# Designing a nanobody against a Sulfuricurvum phosphohistidine phosphatase

The target is a phosphohistidine phosphatase from Sulfuricurvum, or possibly one domain of it. The binding site spans neighboring helices and an adjoining loop, mixing hydrophobic patches with basic side chains.

Target sequence: MHMKTLYLIRHAKSDRNDPSLSDYDRPLNKRGMNDAPLMGSILLKSGIHPDLILSSPALRAKTTAIAIAQALSYPTDSIRYDHALYASDVETILTLIRDVPVSVDTLFVFGHNPEFTECANLIMGGNIDNIPTCGVVAMRLKNDSWESIGENSAELRGFDFPKKHG

Starting nanobody: QVQLQESGGGLVQPGGSLRLSCAASGSIDNILYLGWYRQDPGKGRELVALIDIFGFTDYAGSVKGRFTISRDNAKNTVYLEMSSLKPEDTAVYYCNAIASVNDDGNEYFWGQGTQVTVSS

Computed backbone of the complex, before any changes:
Amino acid sequence: MHMKTLYLIRHAKSDRNDPSLSDYDRPLNKRGMNDAPLMGSILLKSGIHPDLILSSPALRAKTTAIAIAQALSYPTDSIRYDHALYASDVETILTLIRDVPVSVDTLFVFGHNPEFTECANLIMGGNIDNIPTCGVVAMRLKNDSWESIGENSAELRGFDFPKKHG
Amino acid sequence: QVQLQESGGGLVQPGGSLRLSCAASGSIDNILYLGWYRQDPGKGRELVALIDIFGFTDYAGSVKGRFTISRDNAKNTVYLEMSSLKPEDTAVYYCNAIASVNDDGNEYFWGQGTQVTVSS
């Protein structure tokens, strides 16, 4: 039996003060640089290890994914970046997840709001108001199949974020 | 305040190489990212390469495999090794530092720019 667990992770806190930078290049701020390793250490302490990390290639998501991967000893050059996760929507995210190999049991996906909050709520039939920056929504697929992901296809297993830890 | 001093620009033939240097001084303990951007006249600045506080490097697709960013922490200096230069690499190259001013706010520092011209 291969349980399938999905972790939707919103990028850590960022800021934009320079009009010469595009949104794609918007960086993490100091809080985000602190929060990403913190959440990585919490995931490590809980014994959570991804088989695959997918991430938006936007700088803020990429920086978050790398910090968490490093905390979990996941090879950073194994992170898969997909531009479809940048300025995305729920159906695009579901399509990406459906294509994940059957050998993957634990999947991390790094991306953006509002689509990550909307996606989490659709998948688990929930009403989370907002996934905070660097927030982690862990969901177990009811049928243990990535191809089956869709409305009400998973159960919430955890919802964690930096403010819970201090 | 962070001060950035670039050097190493110039004129080079296609296929040639240059090394850009950027020395950072001042309030450098709060730097989160160091990098290089370039700009054509009348256009916005394009990210070329960056290095973050975790040591991760990232590159624009157009320069991957040809450019290498590195950092000397003892000298607070970031380098851009440019090889296999093409005419489309012609631009003003700016050193950039992104530093925190508090937990939520970033401040952006730019060098004055150094011209790179790739022409026969």

Numbering is sequential along each chain and follows no antibody scheme. All structures and effects here come from computation, and none was measured experimentally.

## Around the helical face and its edges

The first design combines Tyr33Leu and Phe56Tyr. The binder's Tyr33, in CDR1, lies against target Pro27, Met33 and Leu59 and hydrogen-bonds to Thr63 and the Leu28 backbone. Phe56, in CDR2, rests on target Lys62 and Ile66. The binder ends up with far worse predicted binding and no reliable pose. Leucine cannot supply tyrosine's hydrogen bonds, though either replacement could be responsible.

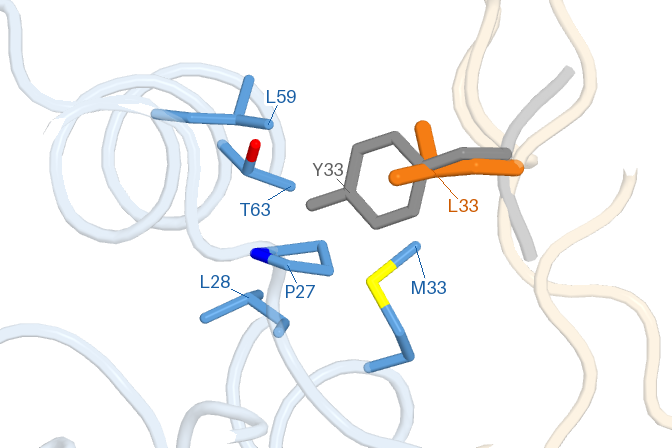
Tyr33Leu beside target Pro27, Leu28, Met33, Leu59 and Thr63, with the old side chain gray, the new one orange and target residues blue. Here and below, any dashes link polar atoms that lie close in one sampled model; only those that persist from model to model count as bonds in the text.

Next come Leu32Tyr and Asp103Ile. Leu32, in CDR1, touches target Asn29, Lys30 and Met33, while Asp103, in CDR3, makes a backbone-to-backbone hydrogen bond with target Arg31. Relative to the start, the pair seems to strongly disfavor the modelled complex. No dependable pose emerges, so crowding by tyrosine or backbone strain from β-branched isoleucine remain guesses.

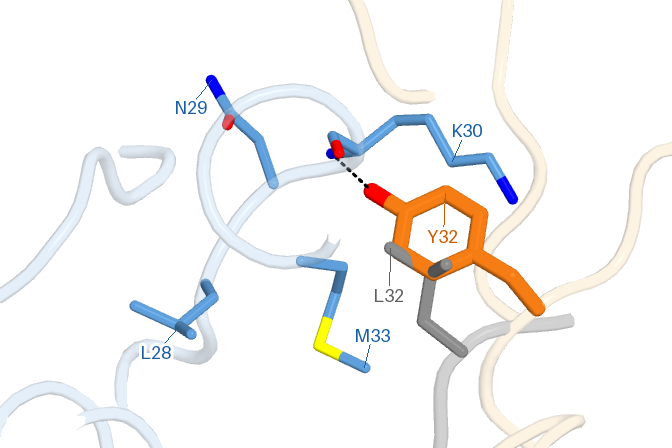
Leu32Tyr near target Asn29, Lys30 and Met33.

Ile53Phe and Asp58Asn both alter CDR2, where Ile53 touches target Met33 and Asp58 forms a salt bridge with target Lys62. Together they sharply reduce predicted affinity, and the binder cannot be placed with confidence. This design alone cannot separate added bulk from lost charge.

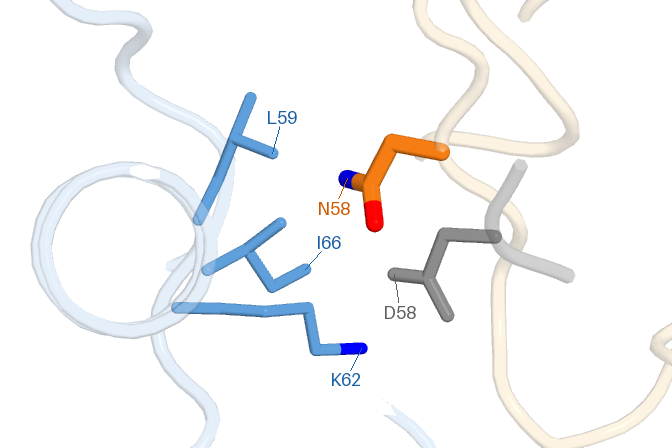
Asp58Asn near target Leu59, Lys62 and Ile66.

Asp58Leu removes the same charge, this time alongside Asn106Thr. In CDR3, Asn106 sits against target Asp15 and Asn29, hydrogen-bonding to the Leu28 backbone and, through its own backbone, to Asp15. Predicted binding worsens greatly, again without a credible pose. Threonine may fit that polar network poorly, but its effect is not isolated.

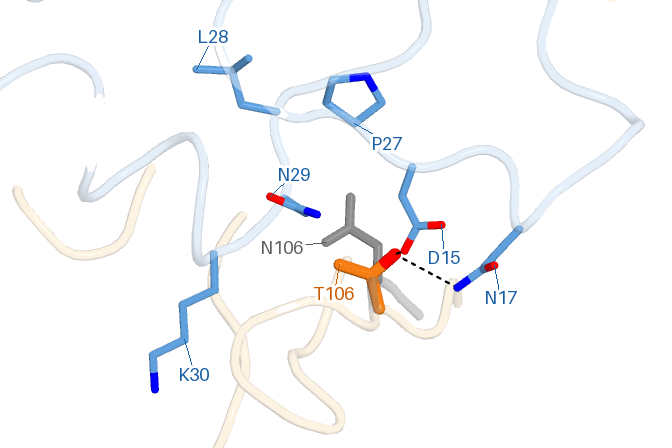
Asn106Thr among target Asp15, Leu28 and Asn29.

Another design pairs Asp58Asn with Asp103Glu, changing the binder's partners for target Lys62 and Arg31. This variant shows essentially unchanged predicted binding, so the start remains the best design so far. Asn58 hydrogen-bonds to Lys62 and touches Leu59, while Glu103 keeps the backbone bond and adds a salt bridge to Arg31. Packing on target Met33 shifts from Leu32 and Ile53 to Asp52, and Tyr33 leaves Leu59. The Lys62 salt bridge looks dispensable here, which casts suspicion on Ile53Phe in the earlier pair.

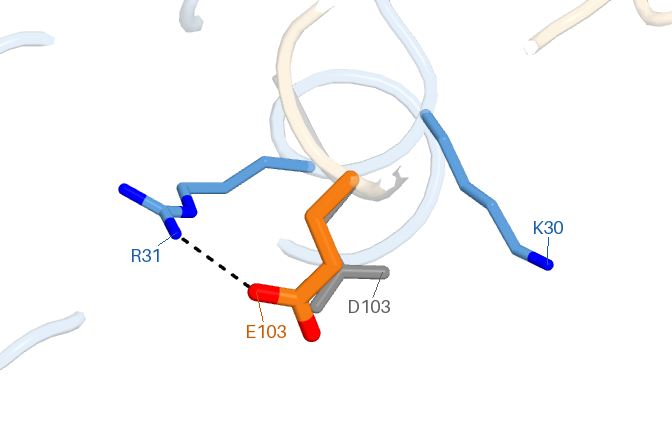
Asp103Glu beside target Lys30 and Arg31.

Tyr33Ile and Phe54Leu replace the aromatic residues around target Met33. Phe54, in CDR2, also covers target Pro37 and Ala67. Predicted affinity is far down, and no trustworthy pose is found. Smaller aliphatic side chains plausibly leave this hydrophobic patch underfilled.

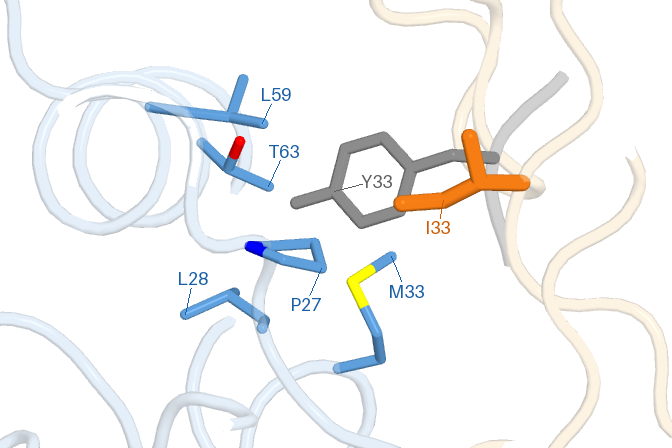
Tyr33Ile near target Pro27, Met33, Leu59 and Thr63.

Phe56His is then tried with Asp103Glu, replacing the ring on target Lys62 and Ile66 and lengthening the acid beside Arg31. The binder ends up binding better in the prediction, and both replacements are carried forward. His56 touches only Ile66. Glu103 keeps its backbone bond and leans on Lys30, without a salt bridge this time. These contacts do not clearly explain the gain or assign it to either replacement.

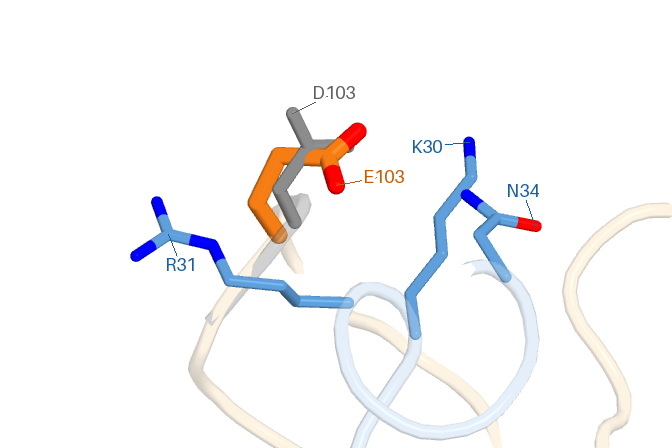
Asp103Glu with target Lys30, Arg31 and Asn34.

## CDR3 and the neighboring contacts

Glu103Leu comes with Gly105Asn. Glu103 lies by target Lys30 and Arg31, and the binder's Gly105 only grazes target Asp15. Relative to the best design so far, the pair seems to favor the modelled complex, and both are kept. Leu103 packs against Lys30 and Arg31 and makes backbone hydrogen bonds with each, while Asn105 remains peripheral. Lysine and arginine have long hydrocarbon stems, which may suit leucine, although Asn105 could also contribute.

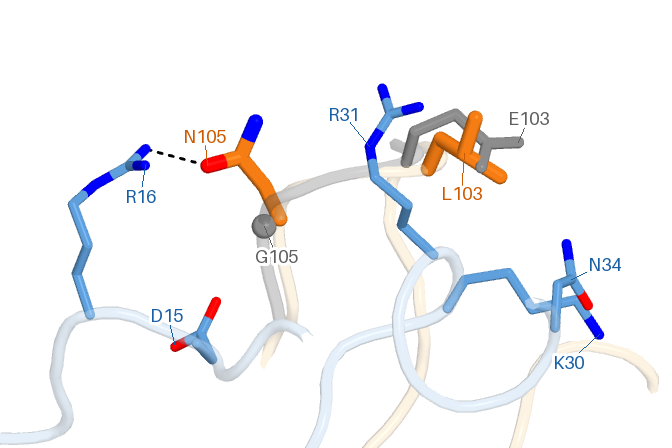
Glu103Leu and Gly105Asn near target Asp15, Arg16, Lys30 and Arg31.

Tyr33Phe removes just the hydroxyl from the residue that hydrogen-bonds to target Leu28 and Thr63. The replacement reduces predicted affinity. The ring stays on Pro27 and Met33, but the hydrogen bonds vanish, as does packing on Leu59 and Thr63. Phe54 also loses touch with Thr63. Since this is the only replacement, it is good evidence that the hydroxyl helps seat the binder.

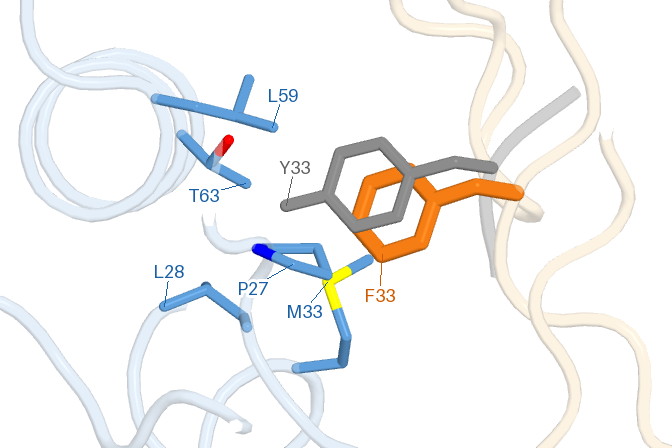
Tyr33Phe among target Pro27, Leu28, Met33, Leu59 and Thr63.

Leu103Gln and Tyr108His change CDR3 on either side of Asn106. Leu103 rests on target Lys30 and Arg31, while Tyr108 now hydrogen-bonds to target Asp15 and also touches Asp18, Leu21 and Pro27. Predicted binding worsens. Gln103 retains the backbone bonds without the packing, and His108 reaches only Leu21. Either loss could account for the decline.

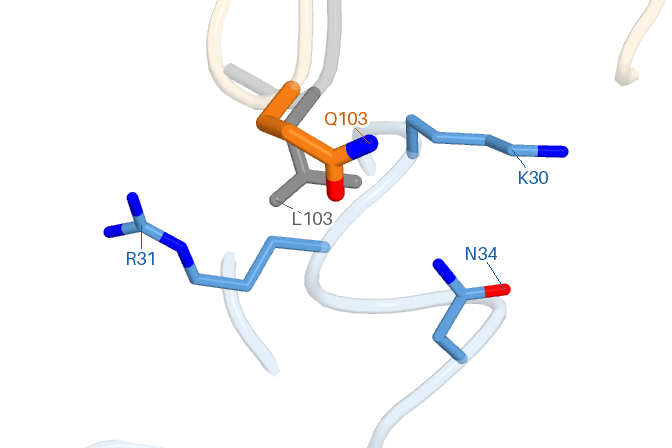
Leu103Gln beside target Lys30, Arg31 and Asn34.

Leu103Ala, on its own, trims the side chain lying on target Lys30 and Arg31. This variant shows reduced predicted binding. Ala103 keeps only the backbone bond to Arg31, which suggests that leucine's side chain does real work, both in packing and in positioning the loop.

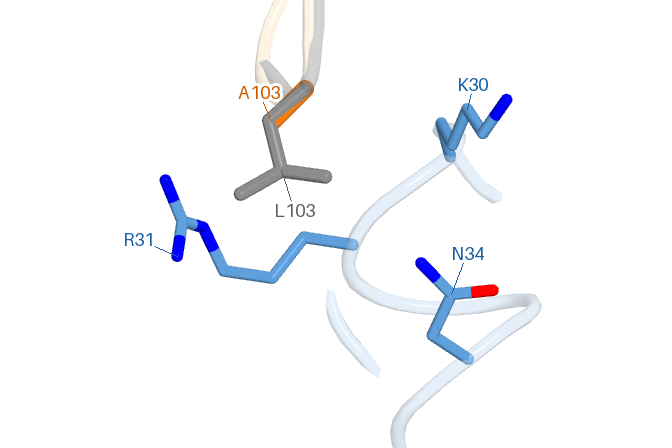
Leu103Ala beside target Lys30, Arg31 and Asn34.

Back in CDR2, Asp58Lys reverses the charge facing target Lys62. Predicted affinity is down. Lys58 touches Leu59 and Lys62 and hydrogen-bonds to the target's Pro57 backbone, while framework Leu47 gains contact with target Asp25. Repulsion between the lysines probably outweighs these additions.

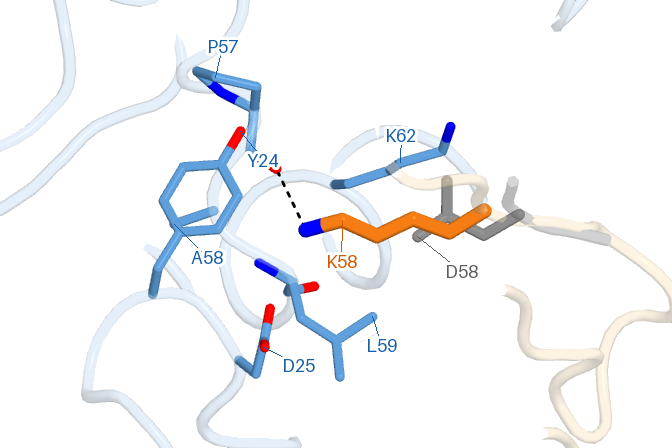
Asp58Lys near target Pro57, Leu59 and Lys62.

Tyr33Val and Asn106Trp replace residues that each hydrogen-bond to the target's Leu28 backbone. The binder ends up with much worse predicted binding and no convincing pose. Valine lacks tyrosine's reach and hydroxyl, and tryptophan may be too large for asparagine's niche, but their effects cannot be separated.

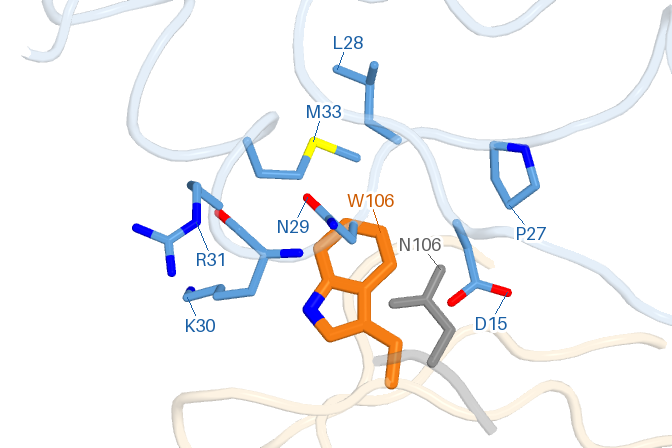
Asn106Trp, laid onto the earlier design's pose, near target Asp15, Leu28 and Asn29.

Leu103Trp and Asn105Tyr enlarge the residue on target Lys30 and Arg31 and the one skimming Asp15. Relative to the best design so far, they seem to leave the modelled complex about as favorable, and neither is kept. Trp103 preserves leucine's contacts and reaches Asn34, and Tyr105 packs against and hydrogen-bonds to Arg16. However, the binder's Leu32 loses Lys30. There appears to be room for bulk here, with no net benefit.

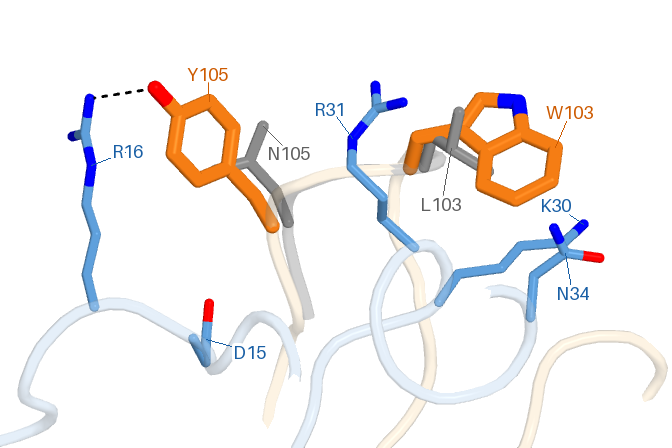
Leu103Trp and Asn105Tyr near target Arg16, Lys30, Arg31 and Asn34.

Tyr33Leu returns with Leu103Thr, changing the ring between target Pro27 and Thr63 and the side chain on Lys30 and Arg31. The combination greatly reduces predicted affinity and yields no reliable pose. Every design with an aliphatic residue at binder position 33 has gone this way, though always with a second replacement present.

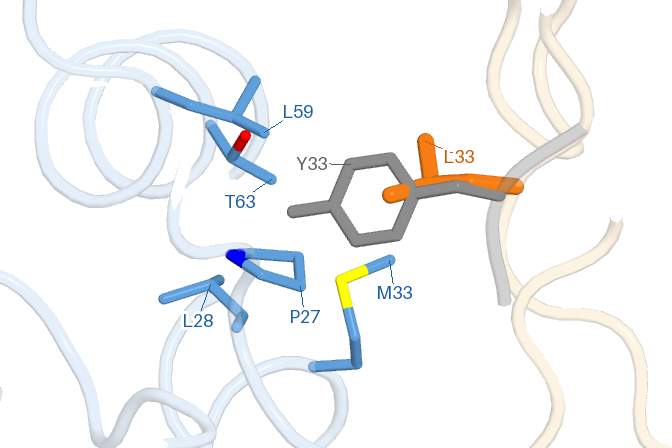
Tyr33Leu among target Pro27, Leu28, Met33, Leu59 and Thr63.

## The Lys62 side and the loop contacts

Asp58His, alone, replaces the acid paired with target Lys62. Predicted binding improves, and this becomes the best design so far. His58 lies against Leu59 and Lys62, and Leu47 meets target Asp25. Meanwhile, the binder's Leu50 leaves Leu59, and Tyr108 loses its Asp15 hydrogen bond and Asp18 contact. A mostly neutral ring may offer useful packing without lysine's repulsion, though the contacts explain the gain only partly.

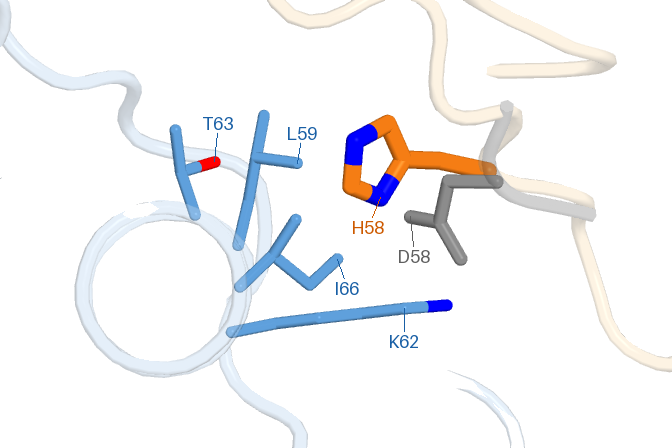
Asp58His near target Leu59, Lys62, Thr63 and Ile66.

Leu32Gln is combined with Tyr108Leu. Leu32 touches target Asn29, Lys30 and Met33, while Tyr108 now rests only on Leu21. This variant shows greatly reduced predicted binding. Gln32 retains only Met33, whereas Leu108 touches Asp18 and Leu21, and Asn105 gains a hydrogen bond to target Asn17. Lost packing at position 32 is a plausible cause, but removing the Tyr108 ring may matter too.

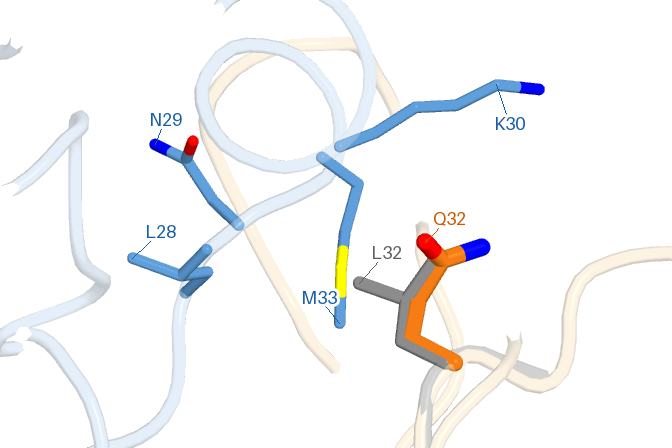
Leu32Gln near target Asn29, Lys30 and Met33.

## The whole interface

The best design overall carries Phe56His, Asp58His, Asp103Leu and Gly105Asn. It is predicted to bind far better than the start, with a confidently modelled interface. In this model, His56 touches target Ile66, Gln70 and Thr76 and hydrogen-bonds to Gln70, while Asn105 hydrogen-bonds to target Arg16.

Its sequence: QVQLQESGGGLVQPGGSLRLSCAASGSIDNILYLGWYRQDPGKGRELVALIDIFGHTHYAGSVKGRFTISRDNAKNTVYLEMSSLKPEDTAVYYCNAIASVNLDNNEYFWGQGTQVTVSS

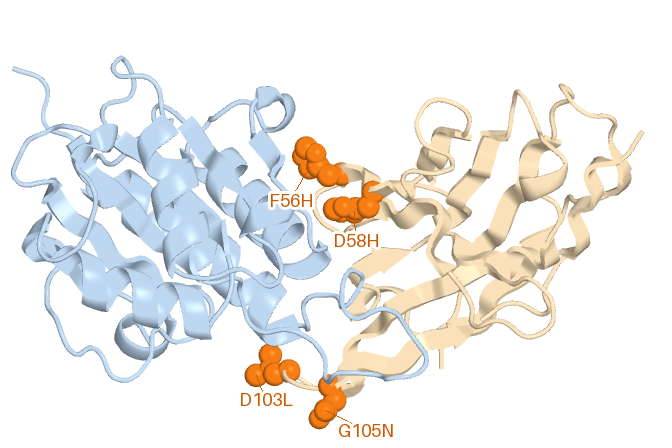
The final complex, with the target pale blue, the binder pale orange and side chains that differ from the start as orange spheres.

The predictions favor tyrosine at binder position 33, with its ring on target Pro27 and Met33 and its hydroxyl reaching Leu28 and Thr63. They also favor keeping hydrophobic Leu32, Ile53 and Phe54 around target Met33, polar Asn106 by the Leu28 backbone, and Tyr108 on Leu21, although these were only changed in pairs. The binder's Asp104, never varied, retains a salt bridge to target Arg31.

Elsewhere, the target's basic residues need not be met with acids. The predictions favor a sizeable hydrophobic side chain such as leucine at binder position 103, against Lys30 and Arg31, and histidine at 58, against Leu59 and Lys62. His56 and Asn105 suit the polar rim, though their separate contributions are unknown. The predictions argue against losing the Tyr33 hydroxyl or ring, shrinking position 103 to alanine, or placing a lysine opposite target Lys62.